# Changes to an antibody Fv directed at a cystatin-A5-like protein

The surface covered by this antibody Fv on the cystatin-A5-like protein of *Poecilia* comprised part of a β-sheet and the neighbouring C-terminal loop, where acidic and hydrophobic side chains lay close together.

Target sequence: MGFPGGEHYATKEIQEICDQVKTKVEEMTGRNLEEFKAFVYRELKNSVSTTYQVKVYVGGTEYFHVLIHQTASETGEVKITVEHVEQHHEKDDVIIPVD

Starting Fv: VH: QVQLVQSGAEVKKPGSSVKVSCKASGGTLSGRSIGWVRQAPGQGLEWVGSVYRRTGFTNYARKFQGRVTITADKSSNIAYMELTSLRFEDTAVYYCARINRGARSKKQRNPGPIMDVWGQGTTVTVSS VL: QSALTQPPSASGSPGQSVTISCTGTYNDVGNFRFVSWYQQHAGKVPKLMIFEASNRASGVPDRFSGSKSGNTASLTVSGLQAEDEADYYCSSLDYDTFLWVFGGGTKLTVL

The predicted pose of the binder on its target:
């Protein structure tokens, strides 16, 4: 299963994932983010993990592209990590599916 | 200067499998994607598929779905492409390539992906 | 079926300019957004020349230039030299499927 097609509008579930990682994104970027609203995303899934690339509104005209990796442990515990954050995007900057 | 060094030429019988390796030299592949491109004799370049090394996710061209497995270890500088149920038309040179994006800048805040470093190629000959 | 169409051949004399076209058959502009050009000498590996339609890769002479208009990308080789004789491939990433697509290639002959 490859990367899904085009971008999808964020869902409540995607926002909940973003809320879980907001503090980590703030640590990684040195930012205090009053806005952290998922706008669109791409989803990549295999048998053991899911990767989300999320375009997140952070205020003004600025968006972040956040790469979020989700795995289940051997015990079934869900682990969510932030793999990469790109700051200073605009609304129309497409999410690049590779790298 | 990063180079991609591939395993040596292979001669295989129809119905068998081949596994080609691709190792970074003079640097690291880190979390970048590795793509595989093949070229049959006298023909053009054809996309086979890729692996996104950060997560292990793969994306295969429809033509190869079910017969190709592309892998990479997150901690190693080696990627592999395995092609099974070989046919005569699978005779080709198989290249690996690093998929990369240029540095973000004021001129290009959203650079696109490129295949910037290519391996030397591995000739796979399928012959009875 | 190839989504990118190139002329099978092109030629020019030393010092002249030659332009190689690459035309998408898709109607989706996004699928043609990040065109790259690769040079391949006979028996050698492909080498990235142009990326994002118009940017030269590191070490590529400025006589190589690229452009894009609509669904057509162009590679122009000015001041043509004997060593420019090679096959040239355009490529793009299909944004919706994440599959790379190559043109059929153009054999450039220096007369």
């Amino acid at each position: 299963m490859g990367f899904p097609g085009g971008e999808h509008y964020a869902t409540k579930e995607i926002q909940e994932i973003c809320d879980q990682v907001k503090t980590k994104v703030e640590e990684m970027t040195g930012r205090n983010l009053e806005e952290f609203k998922a706008f669109v995303y791409r989803e990549l899934k295999n048998s053991v993990s899911t990767t989300y690339q999320v375009k997140v509104y952070v205020g003004g005209t600025e968006y972040f592209h956040v790469l979020i990796h989700q795995t289940a442990s051997e015990t079934g515990e869900v682990k969510i990590t932030v793999e990469h954050v790109e700051q200073h995007h605009e609304k129309d900057d497409v999410i690049i599916p590779v790298d | 200067q990063v180079q991609l060094v591939q395993s040596g030429a292979e001669v295989k019988k129809p119905g068998s499998s081949v596994k080609v390796s691709c190792k970074a030299s003079g640097g690291t592949l880190s979390g970048r994607s590795i793509g595989w491109v093949r070229q049959a004799p006298g023909q053009g370049l054809e996309w086979v598929g890729s692996v996104y090394r950060r997560t292990g996710f793969t994306n295969y061209a429809r033509k190869f779905q079910g017969r190709v497995t592309i892998t990479a270890d997150k901690s190693s500088n080696i990627a592999y492409m395995e092609l099974t149920s070989l046919r005569f038309e699978d005779t080709a040179v198989y290249y690996c390539a690093r998929i990369n994006r240029g540095a973000r800048s004021k001129k290009q805040r959203n650079p696109g992906p490129i295949m910037d470093v290519w391996g030397q190629g591995t000739t796979v000959t399928v012959s009875s | 079926q190839s989504a990118l169409t190139q002329p099978p051949s092109a030629s020019g004399s030393p010092g002249q300019s030659v332009t190689i076209s690459c035309t998408g058959t898709y109607n989706d502009v996004g699928n043609f957004r990040f065109v790259s050009w690769y040079q391949q000498h006979a028996g050698k590996v492909p080498k990235l020349m142009i990326f994002e339609a118009s940017n030269r890769a590191s070490g590529v002479p400025d006589r190589f230039s690229g452009s894009k208009s609509g669904n057509t990308a162009s590679l122009t080789v000015s001041g043509l030299q004997a060593e420019d004789e090679a096959d040239y491939y355009c490529s793009s990433l299909d944004y919706d499927t994440f599959l790379w697509v190559f043109g059929g290639g153009t054999k450039l002959t220096v007369l």

All structures and effects on binding described here were computed, and none was measured in a laboratory. Binder residues are labelled heavy or light, and all others belong to the target. Numbering is sequential along each chain.

## Heavy Gly56→His + light Tyr95→Asp + light Asp96→Met

In the starting binder, these changes boosted predicted binding. Light Asp95 traded the tyrosine's contacts with target Glu7 and Val94 for a backbone hydrogen bond to Arg42. Light Met96 rested against Gly6, which the aspartate had only grazed, while heavy position 56 still lacked a steady partner. The contributions could not be separated, and the whole mutant became the reference, the basis for further changes.

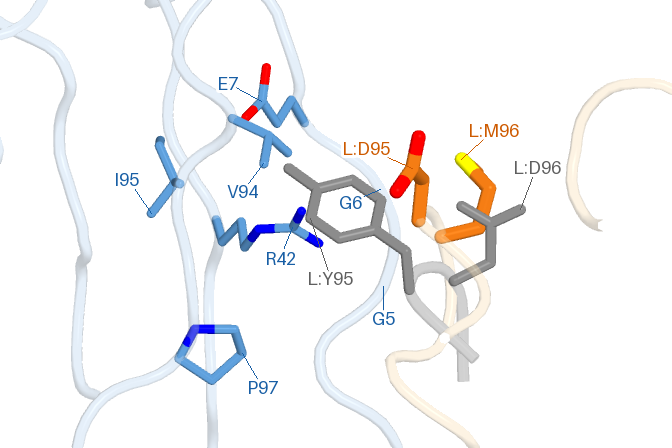
Light Asp96→Met + light Tyr95→Asp near target Gly6, Glu7, Arg42 and Val94, with old side chains gray, new ones orange and target residues blue. Throughout, dashed lines are the polar contacts of just the one model drawn; the discussion ignores those that don't recur across predictions.

## Light Asp95→Phe + light Leu99→Arg

When modelled, this pair appeared to enhance binding. Light Phe95 kept the backbone bond to Arg42 and added packing against Val94, Ile96 and Pro97, a hydrophobic stretch that probably suited a ring better than a carboxylate. Light Arg99 lost the leucine's contact with Phe3. This mutant became the reference.

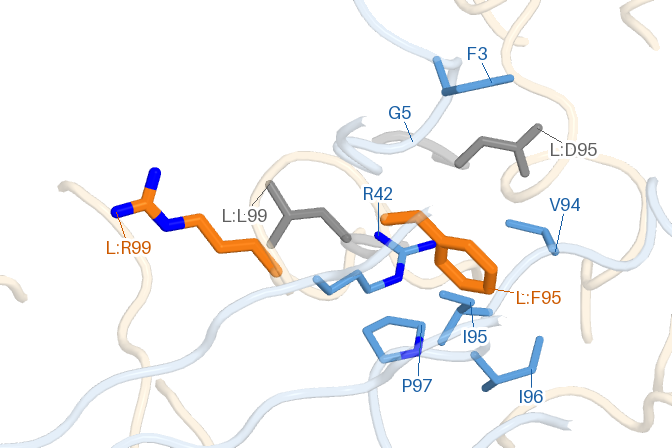
Light Asp95→Phe + light Leu99→Arg near target Phe3, Arg42, Val94, Ile96 and Pro97.

## Heavy Tyr52→Asn + light Phe95→Leu

Introduced together, these changes compromised predicted affinity. Heavy Asn52 exchanged packing against Val98 for contact with Asp99, including a hydrogen bond to its backbone, and light Leu95 no longer reached Ile96. The smaller side chains may have buried less hydrophobic surface. The reference was kept.

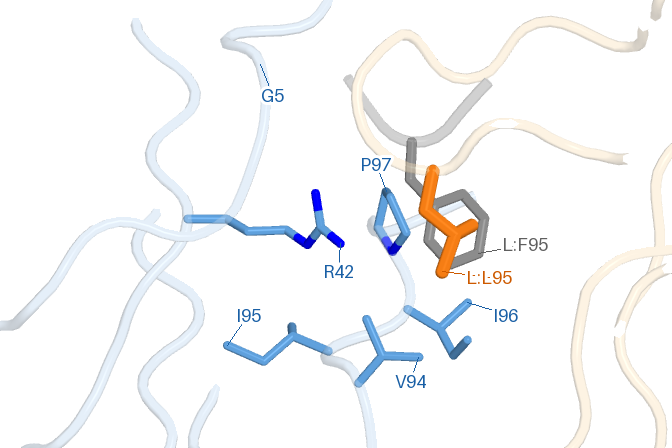
Light Phe95→Leu near target Arg42, Val94, Ile96 and Pro97.

## Heavy Arg101→Ile + heavy Arg104→Thr + heavy Asn110→Glu

The prediction for this mutant was a large regression from the reference. Heavy Arg101 had formed a salt bridge with Glu86, heavy Arg104 had hydrogen-bonded to Gln87 and His89, and heavy Asn110 to the Val94 backbone. The mutant could not be placed reliably and was discarded. Removing two positive charges and adding a negative one plausibly disfavoured this acidic patch.

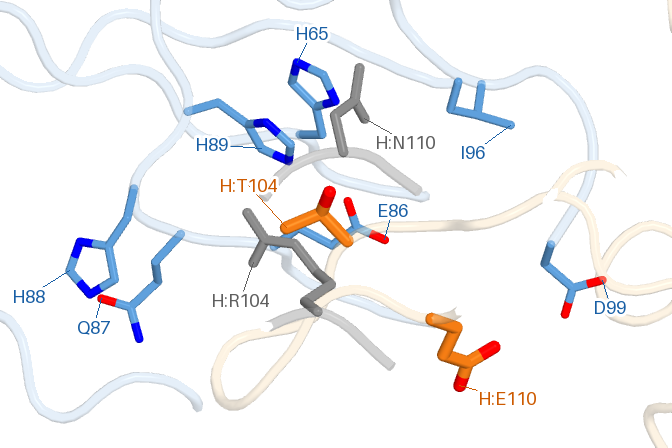
Heavy Arg104→Thr + heavy Asn110→Glu, laid onto the reference pose, near target Glu86, Gln87 and His89.

## Heavy Gly31→Ser + heavy His56→Lys + heavy Asn110→Tyr

Introducing these changes brought a steep decline in computed binding. Heavy Tyr110 abandoned the Val94 backbone for Glu86 and Gln87, both of which heavy Arg104 lost, suggesting that the ring crowded out the arginine. Heavy Lys56 gave up the histidine's contacts with Asn46 and His69, and heavy Ser31 found no lasting partner. The reference stood.

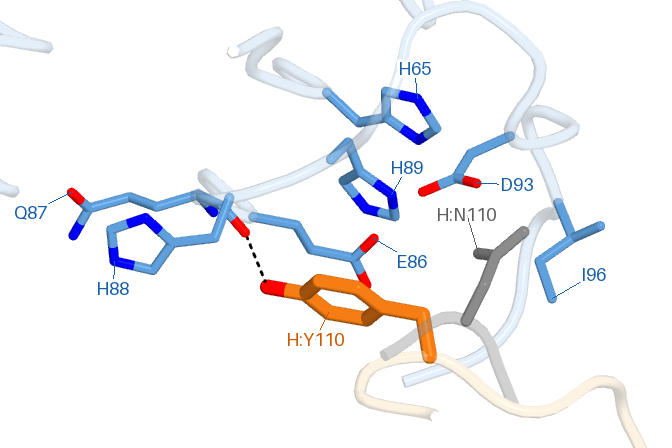
Heavy Asn110→Tyr near target Glu86, Gln87, His89 and Asp93.

## Heavy Ile99→Glu + heavy Arg101→Lys + light Asp28→Gln

The predicted effect of this combination was strongly unfavourable. Heavy Lys101 preserved the Glu86 salt bridge but lay against Val98 instead of Ile96 and Asp99, so charge alone may not have replaced arginine. Heavy Glu99, grazing Val98, also brought a possibly repulsive charge near the acidic C-terminus. Light position 28 remained off the interface, and nothing was retained.

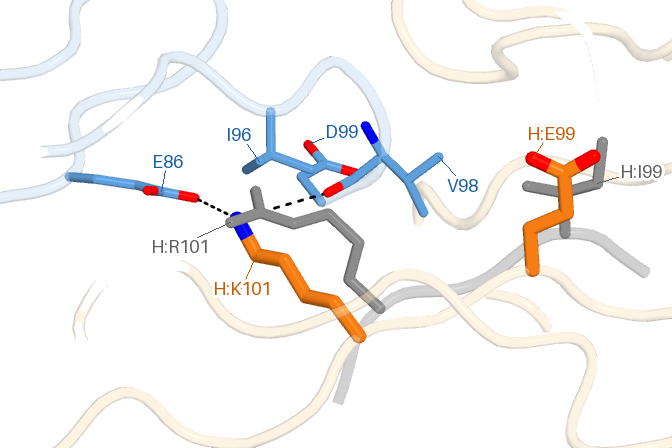
Heavy Arg101→Lys + heavy Ile99→Glu near target Glu86, Ile96, Val98 and Asp99.

## Light Leu93→Trp + light Phe95→Leu + light Phe98→Asp

In this binder, the three changes did not appreciably alter predicted binding. Light Trp93 met Ile96 and Pro97 rather than Val98, light Leu95 lost Ile96, and light Asp98 left Leu44 and Pro97 for Phe3. The pose shifted and heavy Arg32 gained Pro97 and Val98, perhaps offsetting the losses. The reference was unchanged.

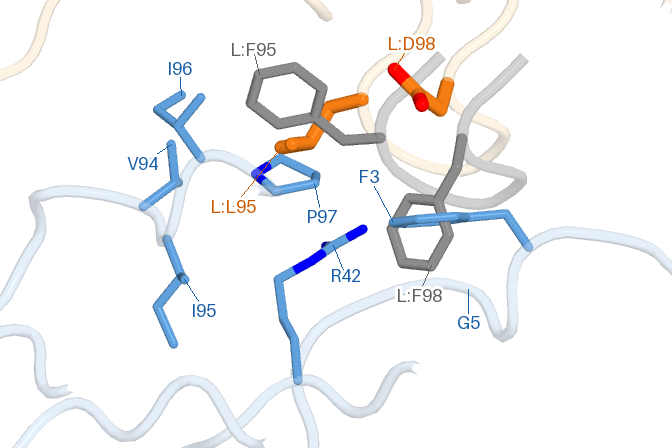
Light Phe95→Leu + light Phe98→Asp near target Phe3, Val94, Ile96 and Pro97.

## Heavy Arg54→Ser + heavy Arg104→Asn + light Phe98→Glu

As modelled, this set appeared to impair binding severely. No dependable pose emerged, and it was dropped. It removed heavy Arg54's salt bridge with Asp99, heavy Arg104's reach to Glu86, Gln87 and His89, and the light Phe98 ring beside Leu44 and Pro97. Since the preceding mutant had tolerated an acid at light position 98, the lost arginines were the likelier cause.

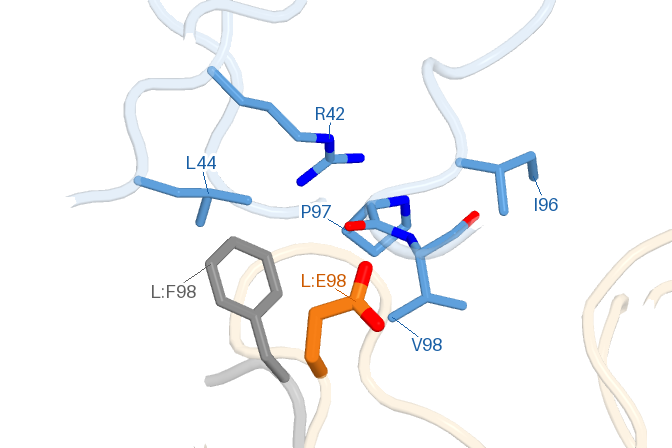
Light Phe98→Glu, laid onto the reference pose, near target Arg42, Leu44 and Pro97.

## Heavy Phe57→Met + light Phe32→Leu + light Arg33→Asn

Once introduced, these changes gave an improved predicted affinity. Heavy Met57 kept Leu44 and added Pro4 and Val98, and light Leu32 reached Val94, which the phenylalanine had not held. Aliphatic side chains may have fitted these nonpolar surfaces better than rigid rings. Light Asn33 lost a marginal contact with Asp92, and light Phe95 released Ile96 and its bond to Arg42. The mutant became the reference.

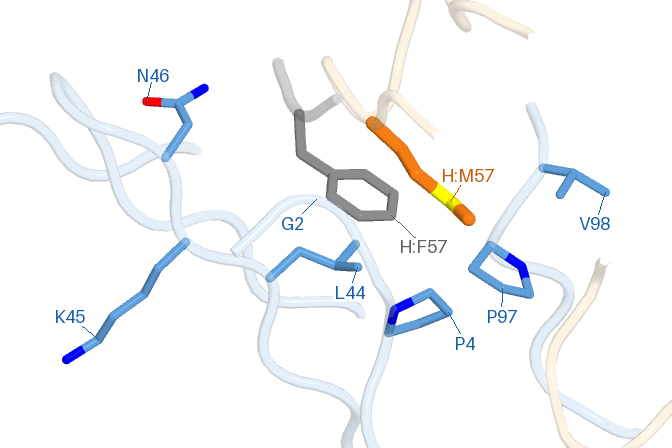
Heavy Phe57→Met near target Pro4, Leu44, Pro97 and Val98.

## Heavy Thr58→Ile + heavy Asn59→Asp + light Leu93→Ile

The computed result here was an improvement on the reference. The old residues had only brushed the target and the new ones made no steady contact, so direct interactions did not explain the gain. Elsewhere, light Phe95 took over Pro4 from heavy Met57, and light Met96 met Gly5. All three changes entered the reference.

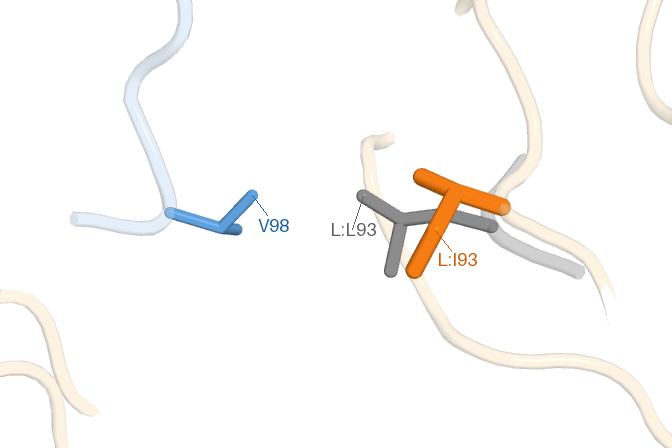
Light Leu93→Ile near target Val98.

## Heavy Asn100→Arg + light Ala53→Val + light Ala57→Pro

Making these changes produced no real shift in predicted binding. None of the positions engaged the target before or after, although light Leu32 slipped off Val94. The reference was kept.

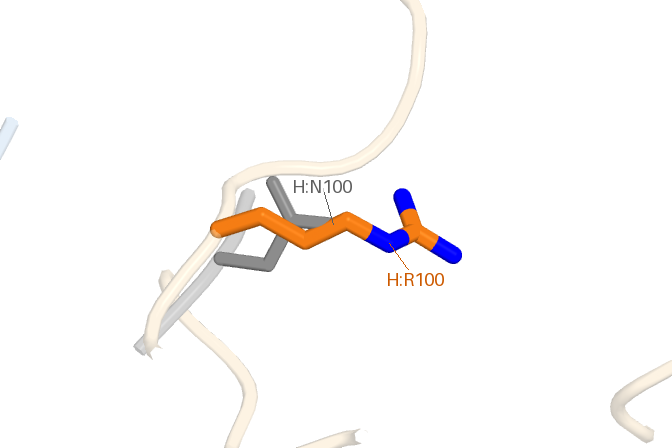
Heavy Asn100→Arg, with no target residue close enough to be drawn.

## Heavy Tyr52→Ile + heavy Arg54→Tyr + light Tyr26→Phe

The modelled effect of this trio was markedly unfavourable. Heavy Tyr54 still lay against Leu67, Glu83 and Asp99, but lacked the arginine's Asp99 salt bridge and backbone bonds, and neighbouring heavy Thr55 lost bonds to Pro97 and Asp99. Disruption of this polar network probably dominated, though light Phe26 also lost Met1. Heavy Ile52 retained Val98. The mutant was set aside.

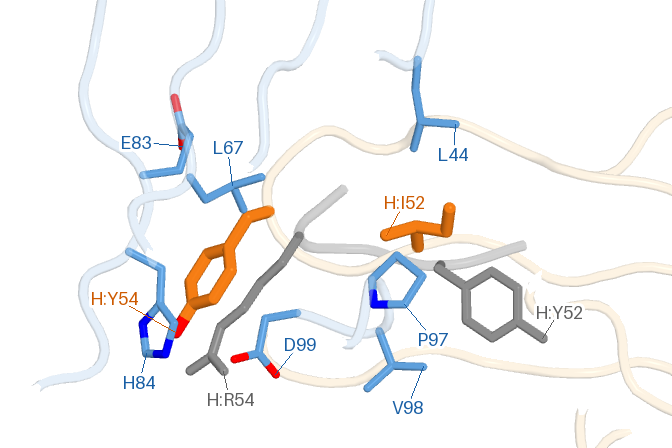
Heavy Arg54→Tyr + heavy Tyr52→Ile near target Leu67, Glu83, Val98 and Asp99.

## Heavy Gln108→Asn + light Asp28→Leu + light Ala53→Val

In this Fv, these changes left predicted binding about the same. All three sites lay outside the interface, and only nonpolar contacts elsewhere were reshuffled, with light Phe95 moving from Pro4 to Val94. None was carried forward.

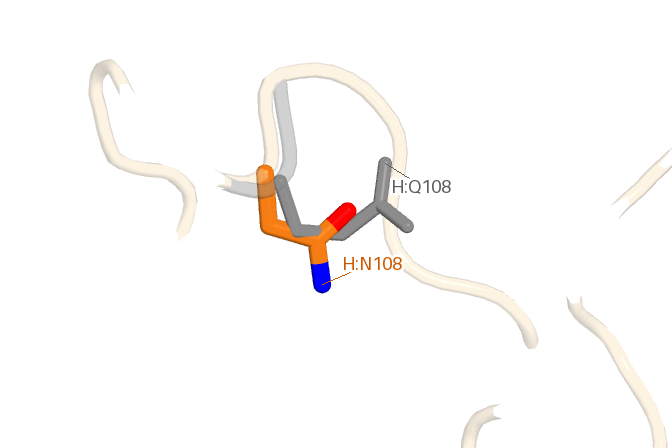
Heavy Gln108→Asn, with no target residue near enough to appear.

## Heavy Gln108→Asn + light Val29→Ile + light Asn55→Lys

When modelled, this combination appeared to leave binding essentially unaffected. Neither the old nor the new side chains held the target, while heavy Arg109 replaced heavy Asn110 against His89. The reference stood.

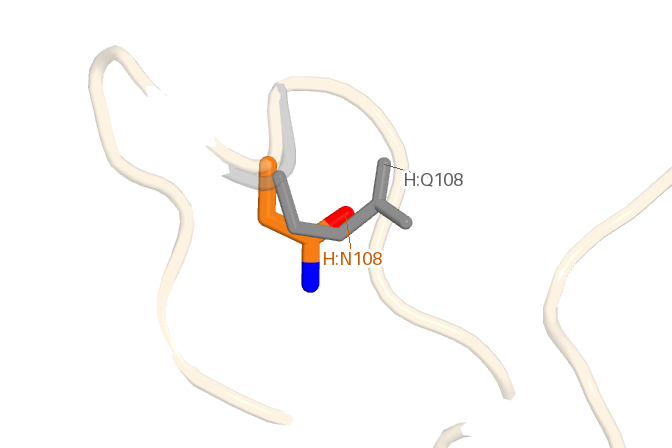
Heavy Gln108→Asn, with no target residue within drawing distance.

## Heavy Ser33→Ala + heavy Arg104→Leu + light Phe34→Lys

Placed in the binder, these changes greatly compromised expected affinity. Heavy Leu104 still touched His89 but could not reproduce the arginine's Glu86 salt bridge or its hydrogen bonds. Light Lys34 only skimmed the hydrophobic Ile96 that phenylalanine had covered, and heavy position 33 stayed marginal to Asp99. Either loss could have been responsible, and the mutant was not kept.

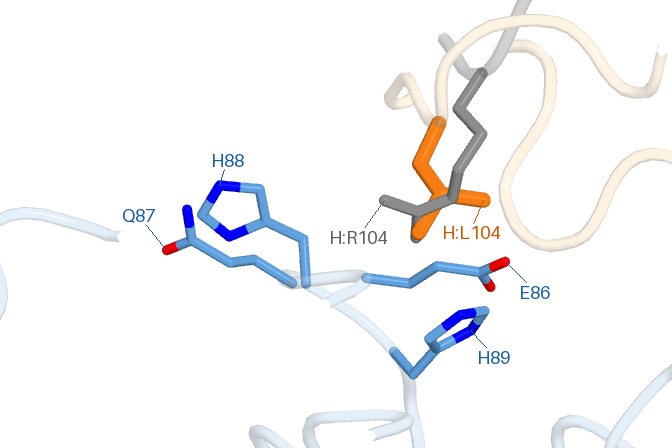
Heavy Arg104→Leu near target Glu86, Gln87, His88 and His89.

## Heavy Arg53→Ser + heavy Arg54→Ala + heavy Arg101→Gln

The prediction for these changes was a pronounced regression from the reference. Heavy Arg53 had been peripheral, but heavy Arg54 and heavy Arg101 had both formed salt bridges with Asp99, the latter also with Glu86. The mutant had no trustworthy pose, presumably because this charge pairing was gone, and the reference remained.

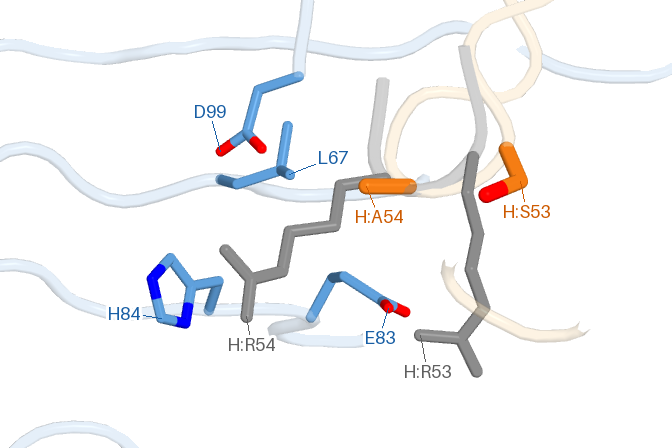
Heavy Arg54→Ala + heavy Arg53→Ser, laid onto the reference pose, near target Leu67, Glu83, His84 and Asp99.

## The resulting design and the target's preferences

The best design, predicted to bind far better than the start, carried heavy Gly56→His + Phe57→Met + Thr58→Ile + Asn59→Asp and light Phe32→Leu + Arg33→Asn + Leu93→Ile + Tyr95→Phe + Asp96→Met + Leu99→Arg.

Final Fv: VH: QVQLVQSGAEVKKPGSSVKVSCKASGGTLSGRSIGWVRQAPGQGLEWVGSVYRRTHMIDYARKFQGRVTITADKSSNIAYMELTSLRFEDTAVYYCARINRGARSKKQRNPGPIMDVWGQGTTVTVSS VL: QSALTQPPSASGSPGQSVTISCTGTYNDVGNLNFVSWYQQHAGKVPKLMIFEASNRASGVPDRFSGSKSGNTASLTVSGLQAEDEADYYCSSIDFMTFRWVFGGGTKLTVL

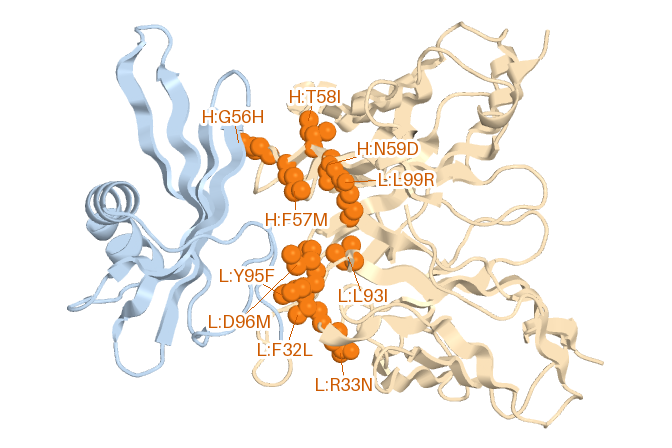
The final complex, with the target pale blue, the binder pale orange and side chains that differ from the start as orange spheres.

Because changes always came in groups, preferences at single positions remained inferences. The predictions favoured arginines at heavy 54, 101 and 104, paired with target Asp99 and Glu86; every mutant that replaced one fared far worse. Heavy Arg109, never varied, bridged Glu90 and Asp93, while the compact polar heavy Thr55 and heavy Asn110 bonded to the backbone of the target's C-terminal loop.

Around target Pro4, Leu44, Val94 and Ile96 to Val98, the predictions favoured nonpolar packing: aliphatic side chains at heavy 57 and light 32, and aromatic ones at heavy 52 and light 34. Light 95 and 98 also carried rings, but could be changed together when other contacts apparently compensated. The predictions argued against removing the interface arginines, even for lysine, adding acids to the heavy CDR3 beside the acidic patch, and placing a bulky ring at heavy 110.